# Nanobody mutations at the surface of a NIPSNAP domain

The target is a NIPSNAP domain-containing protein from Actinomycetes.

Target sequence: MAEYMLAQLRLRYGFATLERYNATMPLVRDLFESQGIRLRHGVVTRVGPLFEAWNLWEIEDQGHVARAFAALASSPSPEFETVAQALDEIVVSEDVRYLESLPFSPV

Starting nanobody, numbered sequentially along the chain: QVQLVESGGALVQPGGSLRLSCAASGRTDDILGFRWYRQAPGKEREWVAYINLIGDRILYEDSVKGRFTISRDDARNTVYLQMNSLKPEDTAVYYCAAIEPTPIRFRLYWGQGTQVTVSS

Computed backbone of the complex, before any changes:
């Protein structure tokens, strides 16, 4: 049974923000994947609320993200500072949902 | 909304000791932990030490292990870096950072830095 965390990010208005987001998210993915949290999909609104991005992360359980944060906070990774700074400058708000797959889901 | 002020930087001779302080003020209830960083001229900023809020998880960069000690005084809302057996390569601006988790990311709050110079 697969479990997920869905992150919904509202970004600052502007195409420069999307460029920075696209440059930053591979680093975020690598940090989370070092802790066993895998990115399944990253999408951005094409029609609807603009500058809103959704990231679907596969996790082991609801406590997985908290354990990952504790490990990353104590980690000597130069990407940690880069990611934290970039996201703080471009993210306006964030929403999180913890989800599980239904039997009909192909994945 | 967390403000950090470092102090205690000075000129010291090799082999000397120095204690840096990082006074935290403002909204500190959500802080996960604190880090010390340093940046030598012409070099990238590097992590030095970490302490979590409770003080039961402490980590050091390899080159400072055994020489530097990070600690926290909860009553004074202050983080310390005790630096012993100082070497010329420890010369840098030292920064304190506070780590605030959000549901999906981290925020870092930085102090202005304090200069440490180790030279004979």
């Amino acid at each position: 049974m697969a479990e997920y965390m869905l992150a919904q990010l509202r970004l600052r208005y502007g195409f420069a923000t999307l460029e920075r987001y696209n440059a930053t998210m591979p680093l975020v993915r690598d940090l989370f994947e070092s802790q066993g949290i895998r990115l399944r999909h990253g999408v951005v609104t094409r029609v609807g609320p603009l500058f809103e991005a959704w990231n679907l992360w596969e996790i082991e359980d609801q406590g997985h993200v908290a354990r990952a944060f504790a490990a990353l906070a104590s980690s000597p990774s130069p990407e940690f500072e880069t990611v934290a700074q970039a996201l703080d400058e471009i993210v306006v708000s964030e929403d999180v949902r913890y989800l599980e797959s239904l039997p009909f889901s192909p994945v | 909304q967390v403000q950090l002020v470092e102090s205690g930087g000075a000129l010291v001779q090799p082999g000397g000791s120095l204690r840096l302080s990082c006074a935290a003020s403002g909204r500190t209830d959500d802080i996960l932990g604190f880090r010390w960083y340093r940046q030598a001229p012409g070099k990238e900023r590097e992590w030095v030490a970490y302490i979590n809020l409770i003080g039961d998880r402490i980590l050091y960069e390899d080159s400072v292990k055994g020489r530097f000690t990070i600690s926290r005084d909860d009553a004074r809302n202050t983080v310390y870096l005790q630096m012993n057996s100082l070497k010329p390569e420890d010369t840098a601006v030292y920064y304190c950072a506070a780590i605030e988790p959000t549901p999906i990311r981290f925020r870092l709050y930085w102090g202005q830095g304090t200069q440490v110079t180790v030279s004979s």

Every structure and binding outcome here is a computed prediction, and nothing has been measured.

## The binder's loops and the target's helices

Variant 1 combines R35Y in CDR1 with R105L and L108G in CDR3, and the calculation strongly disfavors it against the starting design, which serves as the reference. In that reference, binder R35 hydrogen bonds to the backbone of target L72, A73 and S75, rests against F80 and pairs with E81. Binder R105 touches target L87 and forms salt bridges with D88 and E94, while binder L108 covers target F80, E81 and A84. The variant has no reliable pose. Losing positive charge and nonpolar surface beside these acidic helix and strand residues is a plausible cause, but the mutations cannot be judged separately.

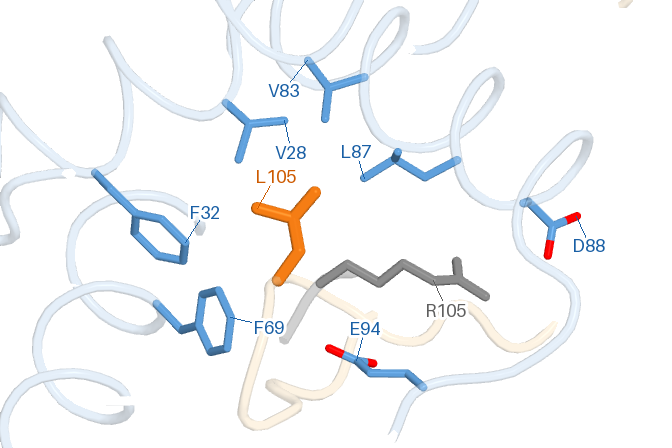
R105L, with the old side chain in gray and the new in orange, among blue target residues including L87, D88 and E94. Dashes in these pictures mark polar contacts in a single prediction; the text goes by what most predictions agree on, which may be fewer bonds.

Variant 2 pairs R35I with I99R in CDR3 and is also heavily disfavored. Binder I99 normally lies against target A73 and F80, which binder R35 also contacts. The new complex cannot be placed with confidence. Isoleucine cannot supply the hydrogen bonds of R35, and the new arginine probably puts charge in a spot suited to a compact, neutral side chain.

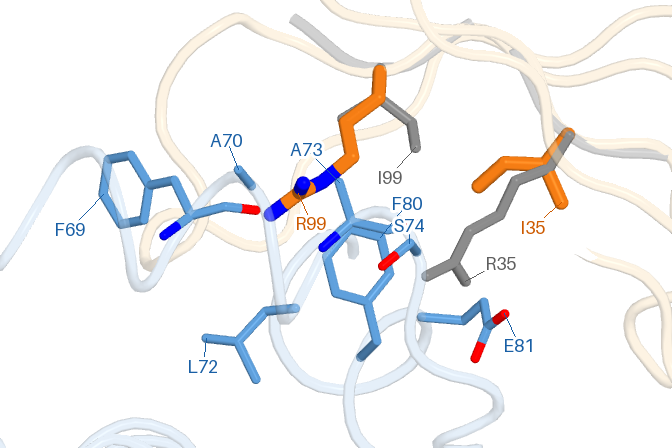
R35I and I99R, overlaid on the reference pose near target A73, F80 and E81.

With Y50D in CDR2 and R107G in CDR3, variant 3 is disfavored by a wide margin. Binder Y50 sits on target A73 and S74 at a helix end, and binder R107 forms a salt bridge with target D88. No dependable pose emerges. Both mutations make the binder more negative, which may suit this acidic site poorly.

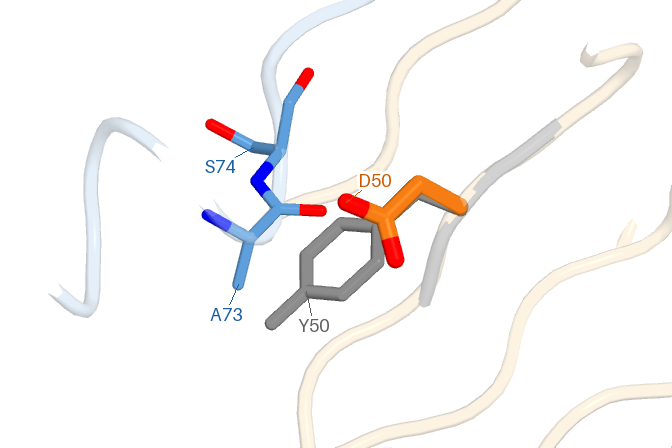
Y50D, superimposed on the reference pose beside target A73 and S74.

Variant 4 carries I99L alone, and the calculation strongly disfavors it. The original packing on target A73 and F80 gives way to a complex too uncertain to interpret. Leucine matches isoleucine in size and greasiness but branches one carbon farther from the backbone, so shape appears to matter here, either for local fit or for the conformation of CDR3.

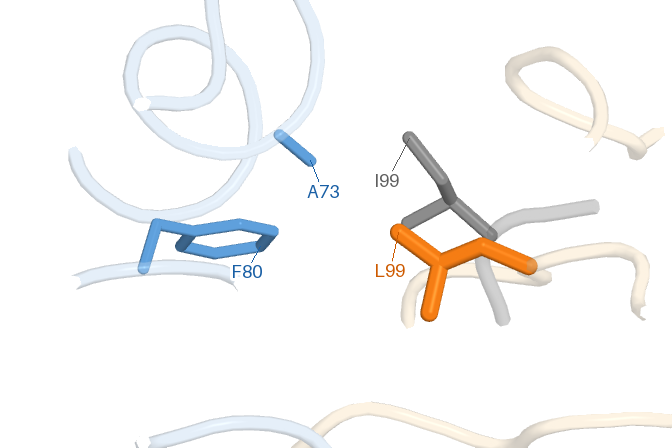
I99L beside target A73 and F80.

R35N, Y50R and R107Y make up variant 5, which is sharply disfavored. Its binding geometry is unresolved. Asparagine is probably too short to span the target backbone and E81 as binder R35 does, and tyrosine cannot keep the salt bridge to target D88. The effect of arginine at binder position 50 is hidden among these changes.

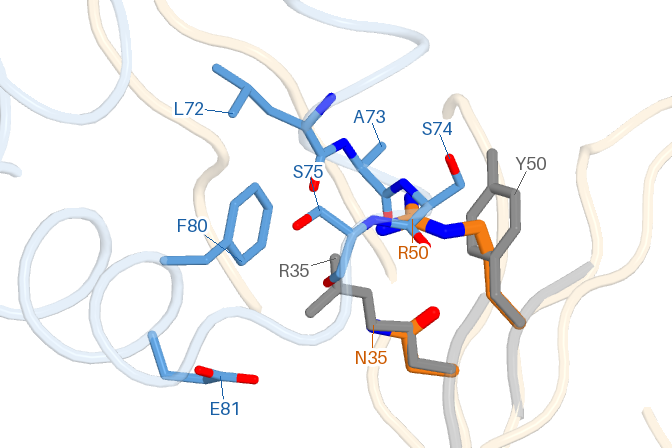
R35N and Y50R, placed on the reference pose near target A73, S74, S75 and E81.

Variant 6 brings N52D in CDR2 together with F106I in CDR3 and is favored by the calculation. Binder position 52 makes no lasting target contact before or after. Binder F106 lies against target F69, L72 and F80, and the smaller I106 keeps F69 and F80. This hydrophobic patch evidently does not require an aromatic partner, although the contacts do not explain the gain. Both mutations carry forward in the new reference.

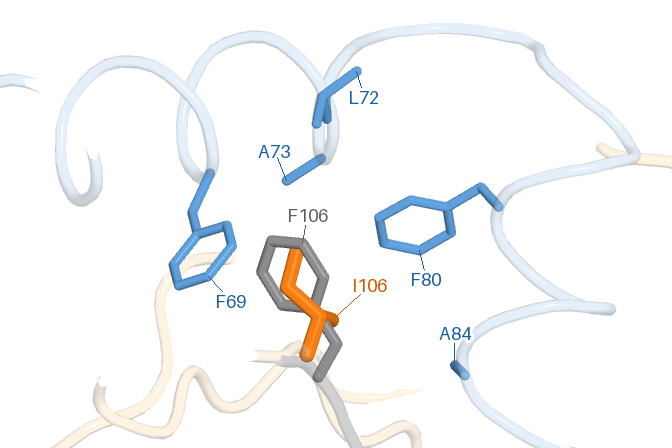
F106I among target F69, L72 and F80.

Variant 7 makes the CDR1 mutations L32I and R35K, and it is strongly disfavored. Binder L32 rests on target F69, whereas I32 only grazes target A73. Binder K35 touches target A73 and still bonds to the backbone of A73 and S75, but gives up L72, F80 and the E81 salt bridge. Binder I99 also loses target F80. Positive charge alone may not replace arginine's broad, flat hydrogen-bonding group, though L32I could share the blame.

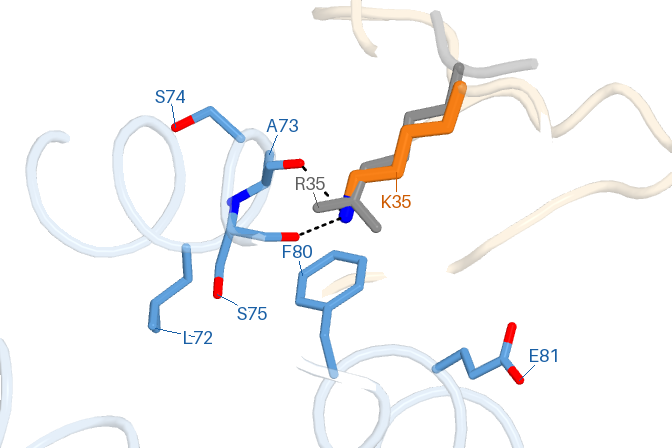
R35K with target L72, A73, S75, F80 and E81.

For variant 8, the mutations are R35W, Y50W and R107S, a set the calculation heavily disfavors. There is no trustworthy pose to inspect. The tryptophans may crowd the target helix end around A73 and S74 while displacing the bonds made by binder R35, and serine removes a charged partner of target D88.

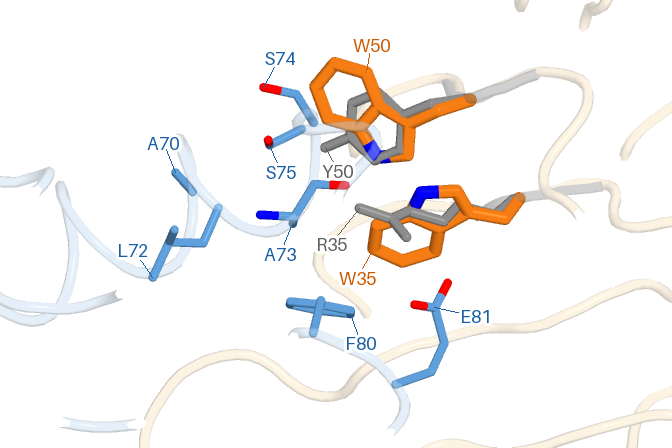
R35W and Y50W, overlaid on the reference pose around target A73, S74 and F80.

## CDR3 and the target's strands

Variant 9, with R105Y and I106P, is disfavored by a large margin. Binder Y105 touches target L87 and D88 and hydrogen bonds to D88, but the salt bridges to D88 and E94 are gone. Binder P106 retains target F80 and loses F69. Nearby, binder I104 loses target A7 and V96, binder L108 loses target F80, and binder P103 gains target E94. This spread suggests a shifted loop, perhaps because proline constrains its backbone.

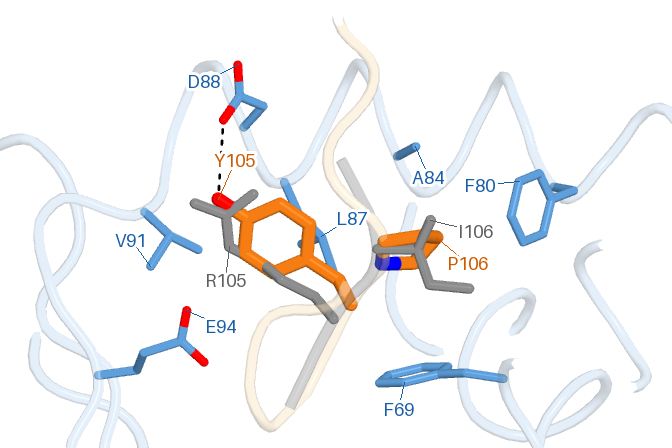
R105Y and I106P near target F69, F80, L87, D88 and E94.

Variant 10 joins L59Y in CDR2 to P103I in CDR3, and the calculation disfavors it, though less severely. Binder position 59 stays on target S74, position 103 stays on target V96, and binder R105 adds packing against target E94. The contacts leave the decline unexplained; losing proline's rigidity is one possibility.

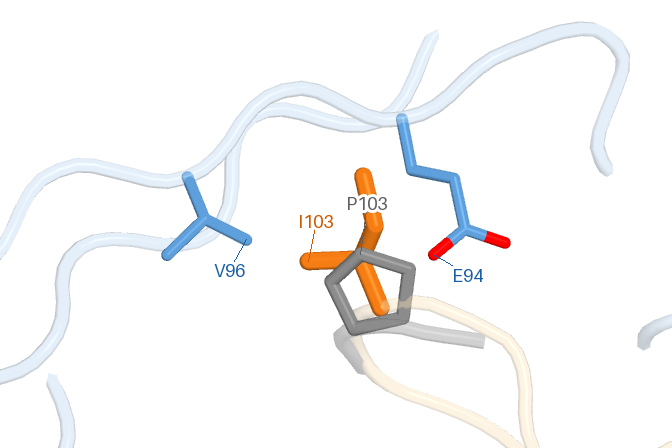
P103I beside target E94 and V96.

The single mutation T102N leaves variant 11 strongly disfavored. Binder T102 hydrogen bonds to E94 on a target strand, and its replacement yields no credible pose. Asparagine can also donate hydrogen bonds, so the placement of threonine's hydroxyl or its branched shape probably matters more than polarity alone.

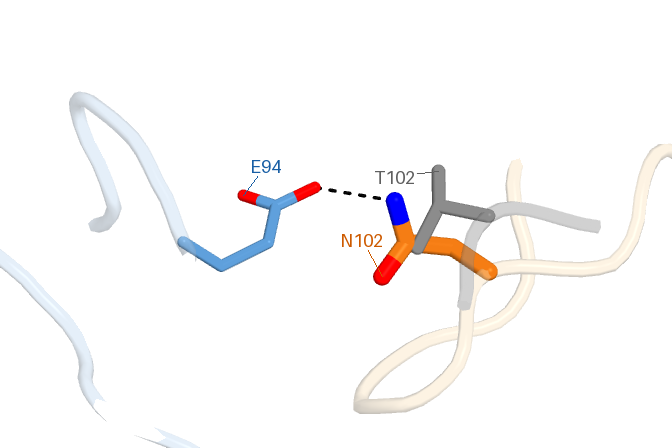
T102N next to target E94.

Variant 12 carries R57K in CDR2 and P101R in CDR3 and comes out about level with the reference. Binder K57 preserves the hydrogen bond and packing with target S74, and binder R101 rests on target F69 as proline does. Binder I104 loses target M5. Both mutated positions seem fairly tolerant, but neither mutation is kept.

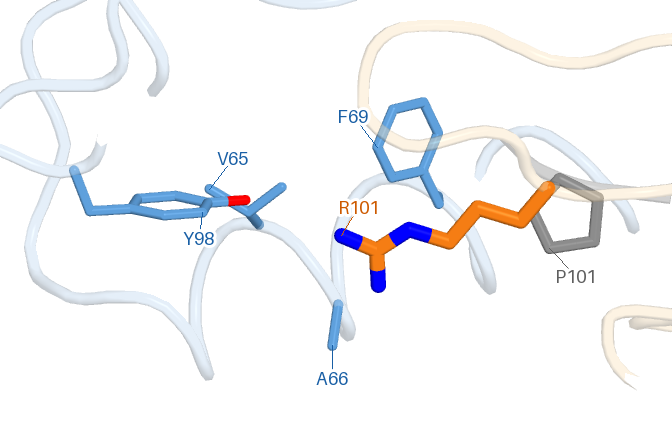
P101R near target V65, A66, F69 and Y98.

Variant 13 introduces only I104F, and the calculation favors it. Binder I104 contacts target M5, A7, L9, E94 and V96. The phenylalanine keeps M5, A7, L9 and the backbone hydrogen bond to E94, while trading packing on E94 and V96 for target F32, N55 and W57. Binder R105 now lies against target E94. The larger ring appears to fill a mostly hydrophobic pocket more completely and meet its aromatic lining. This variant becomes the reference.

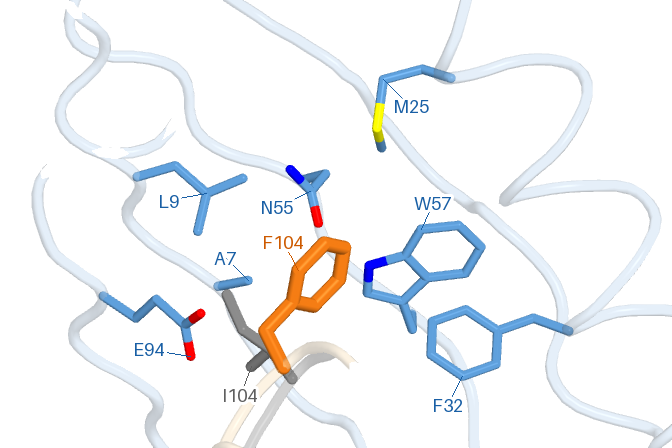
I104F among target A7, L9, F32, N55 and W57.

## CDR2 and the helix end at target S74

Variant 14 combines Y50I and G55R in CDR2 with I99T in CDR3 and is favored by the calculation. Binder I50 keeps target S74 and exchanges A73 for P76. Where glycine has no stable contact, binder R55 reaches target A71 and hydrogen bonds to S74. Binder T99 touches target A73 and F80, whereas I99 in the current reference touches only A73. Threonine shares isoleucine's branching next to the backbone, which may be why it is accepted where leucine is not.

Around these sites, binder D52 gains packing and a hydrogen bond with target S74, and binder I54 meets target A70. Binder R35 loses its bond to target L72 and its E81 salt bridge, and binder R57 stops packing against target S74. Broader CDR2 contact plausibly outweighs those losses, though no single mutation can take the credit. All three enter the reference.

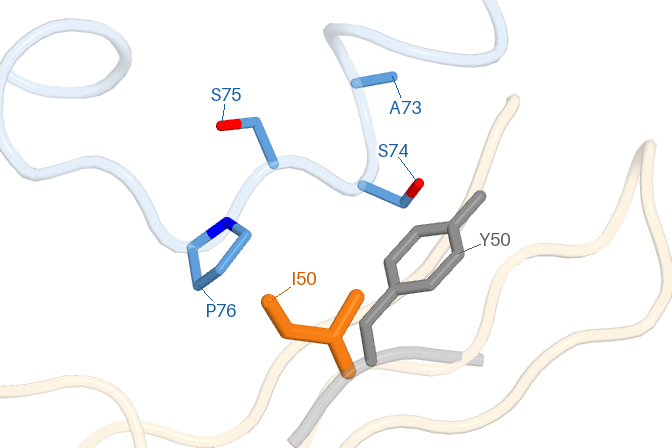
Y50I beside target A73, S74, S75 and P76.

L59I, in variant 15, is neither favored nor disfavored to any clear degree. Binder L59 now rests on P76 in a target loop, and isoleucine does the same, suggesting that this contact is insensitive to branching. The reference keeps leucine.

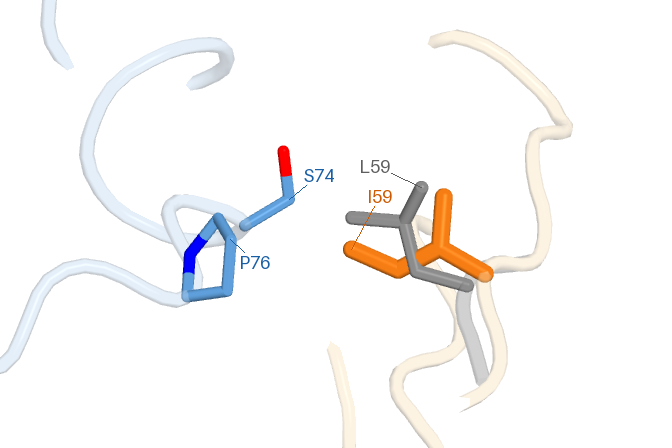
L59I near target S74 and P76.

Variant 16 contains I50H, R55I and P103H, and the calculation strongly disfavors it. Histidines replace the nonpolar side chains that meet target S74, P76 and V96, and isoleucine cannot reproduce the side-chain hydrogen bonding of binder R55, a partner of target S74. Any of these could contribute, but the pose is too uncertain to tell. The reference stands.

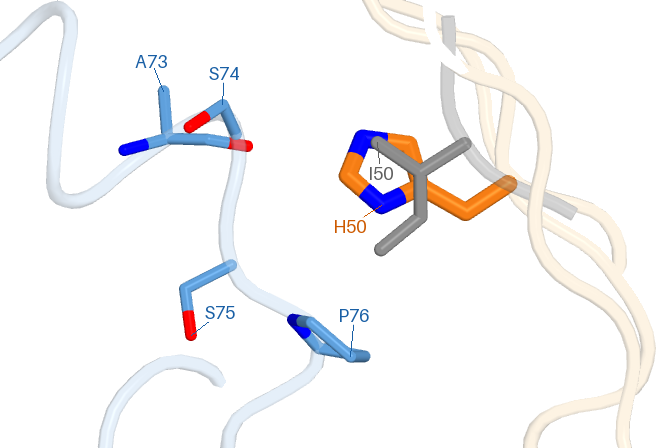
I50H with target A73, S74, S75 and P76.

## The whole interface

The best design is variant 14, which carries Y50I, N52D, G55R, I99T, I104F and F106I. The calculation strongly favors it over the start, and its interface is predicted with confidence.

Final sequence: QVQLVESGGALVQPGGSLRLSCAASGRTDDILGFRWYRQAPGKEREWVAIIDLIRDRILYEDSVKGRFTISRDDARNTVYLQMNSLKPEDTAVYYCAATEPTPFRIRLYWGQGTQVTVSS

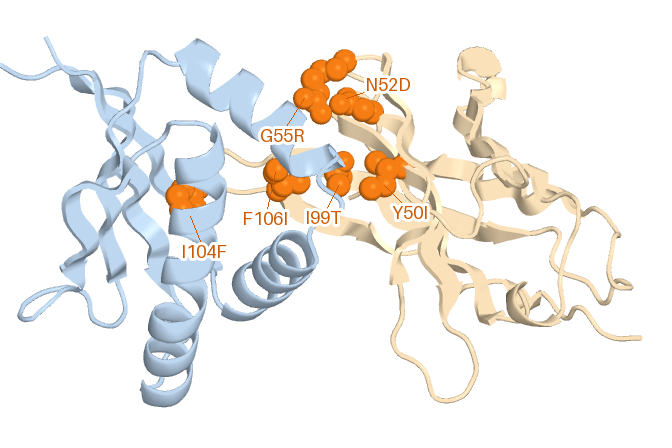
The final complex, with the target in pale blue, the binder in pale orange and the side chains that differ from the start as orange spheres.

The predictions favor a binder whose CDR3 places an aromatic F104 in the pocket formed by target A7, L9, F32 and W57, with a hydrophobic residue such as I106 against target F69 and F80. They favor keeping binder T102 for target E94, and a compact, beta-branched side chain at binder position 99. Evidence from combined mutations also supports binder R105 and R107 opposite target D88, and binder R35 against the backbone of target A73 and S75. In CDR2, the favored combination puts nonpolar I50 on target S74 and P76, with binder D52 and R55 hydrogen bonding to S74.

Binder positions 57, 59 and 101 appear to allow some variation. The predictions argue against combinations that remove the arginines at binder positions 35, 105 or 107, replace P103, or put proline at 106. They also warn against assuming that a similar side chain is a safe one, since I99L and T102N are each enough to lose a confidently predicted complex.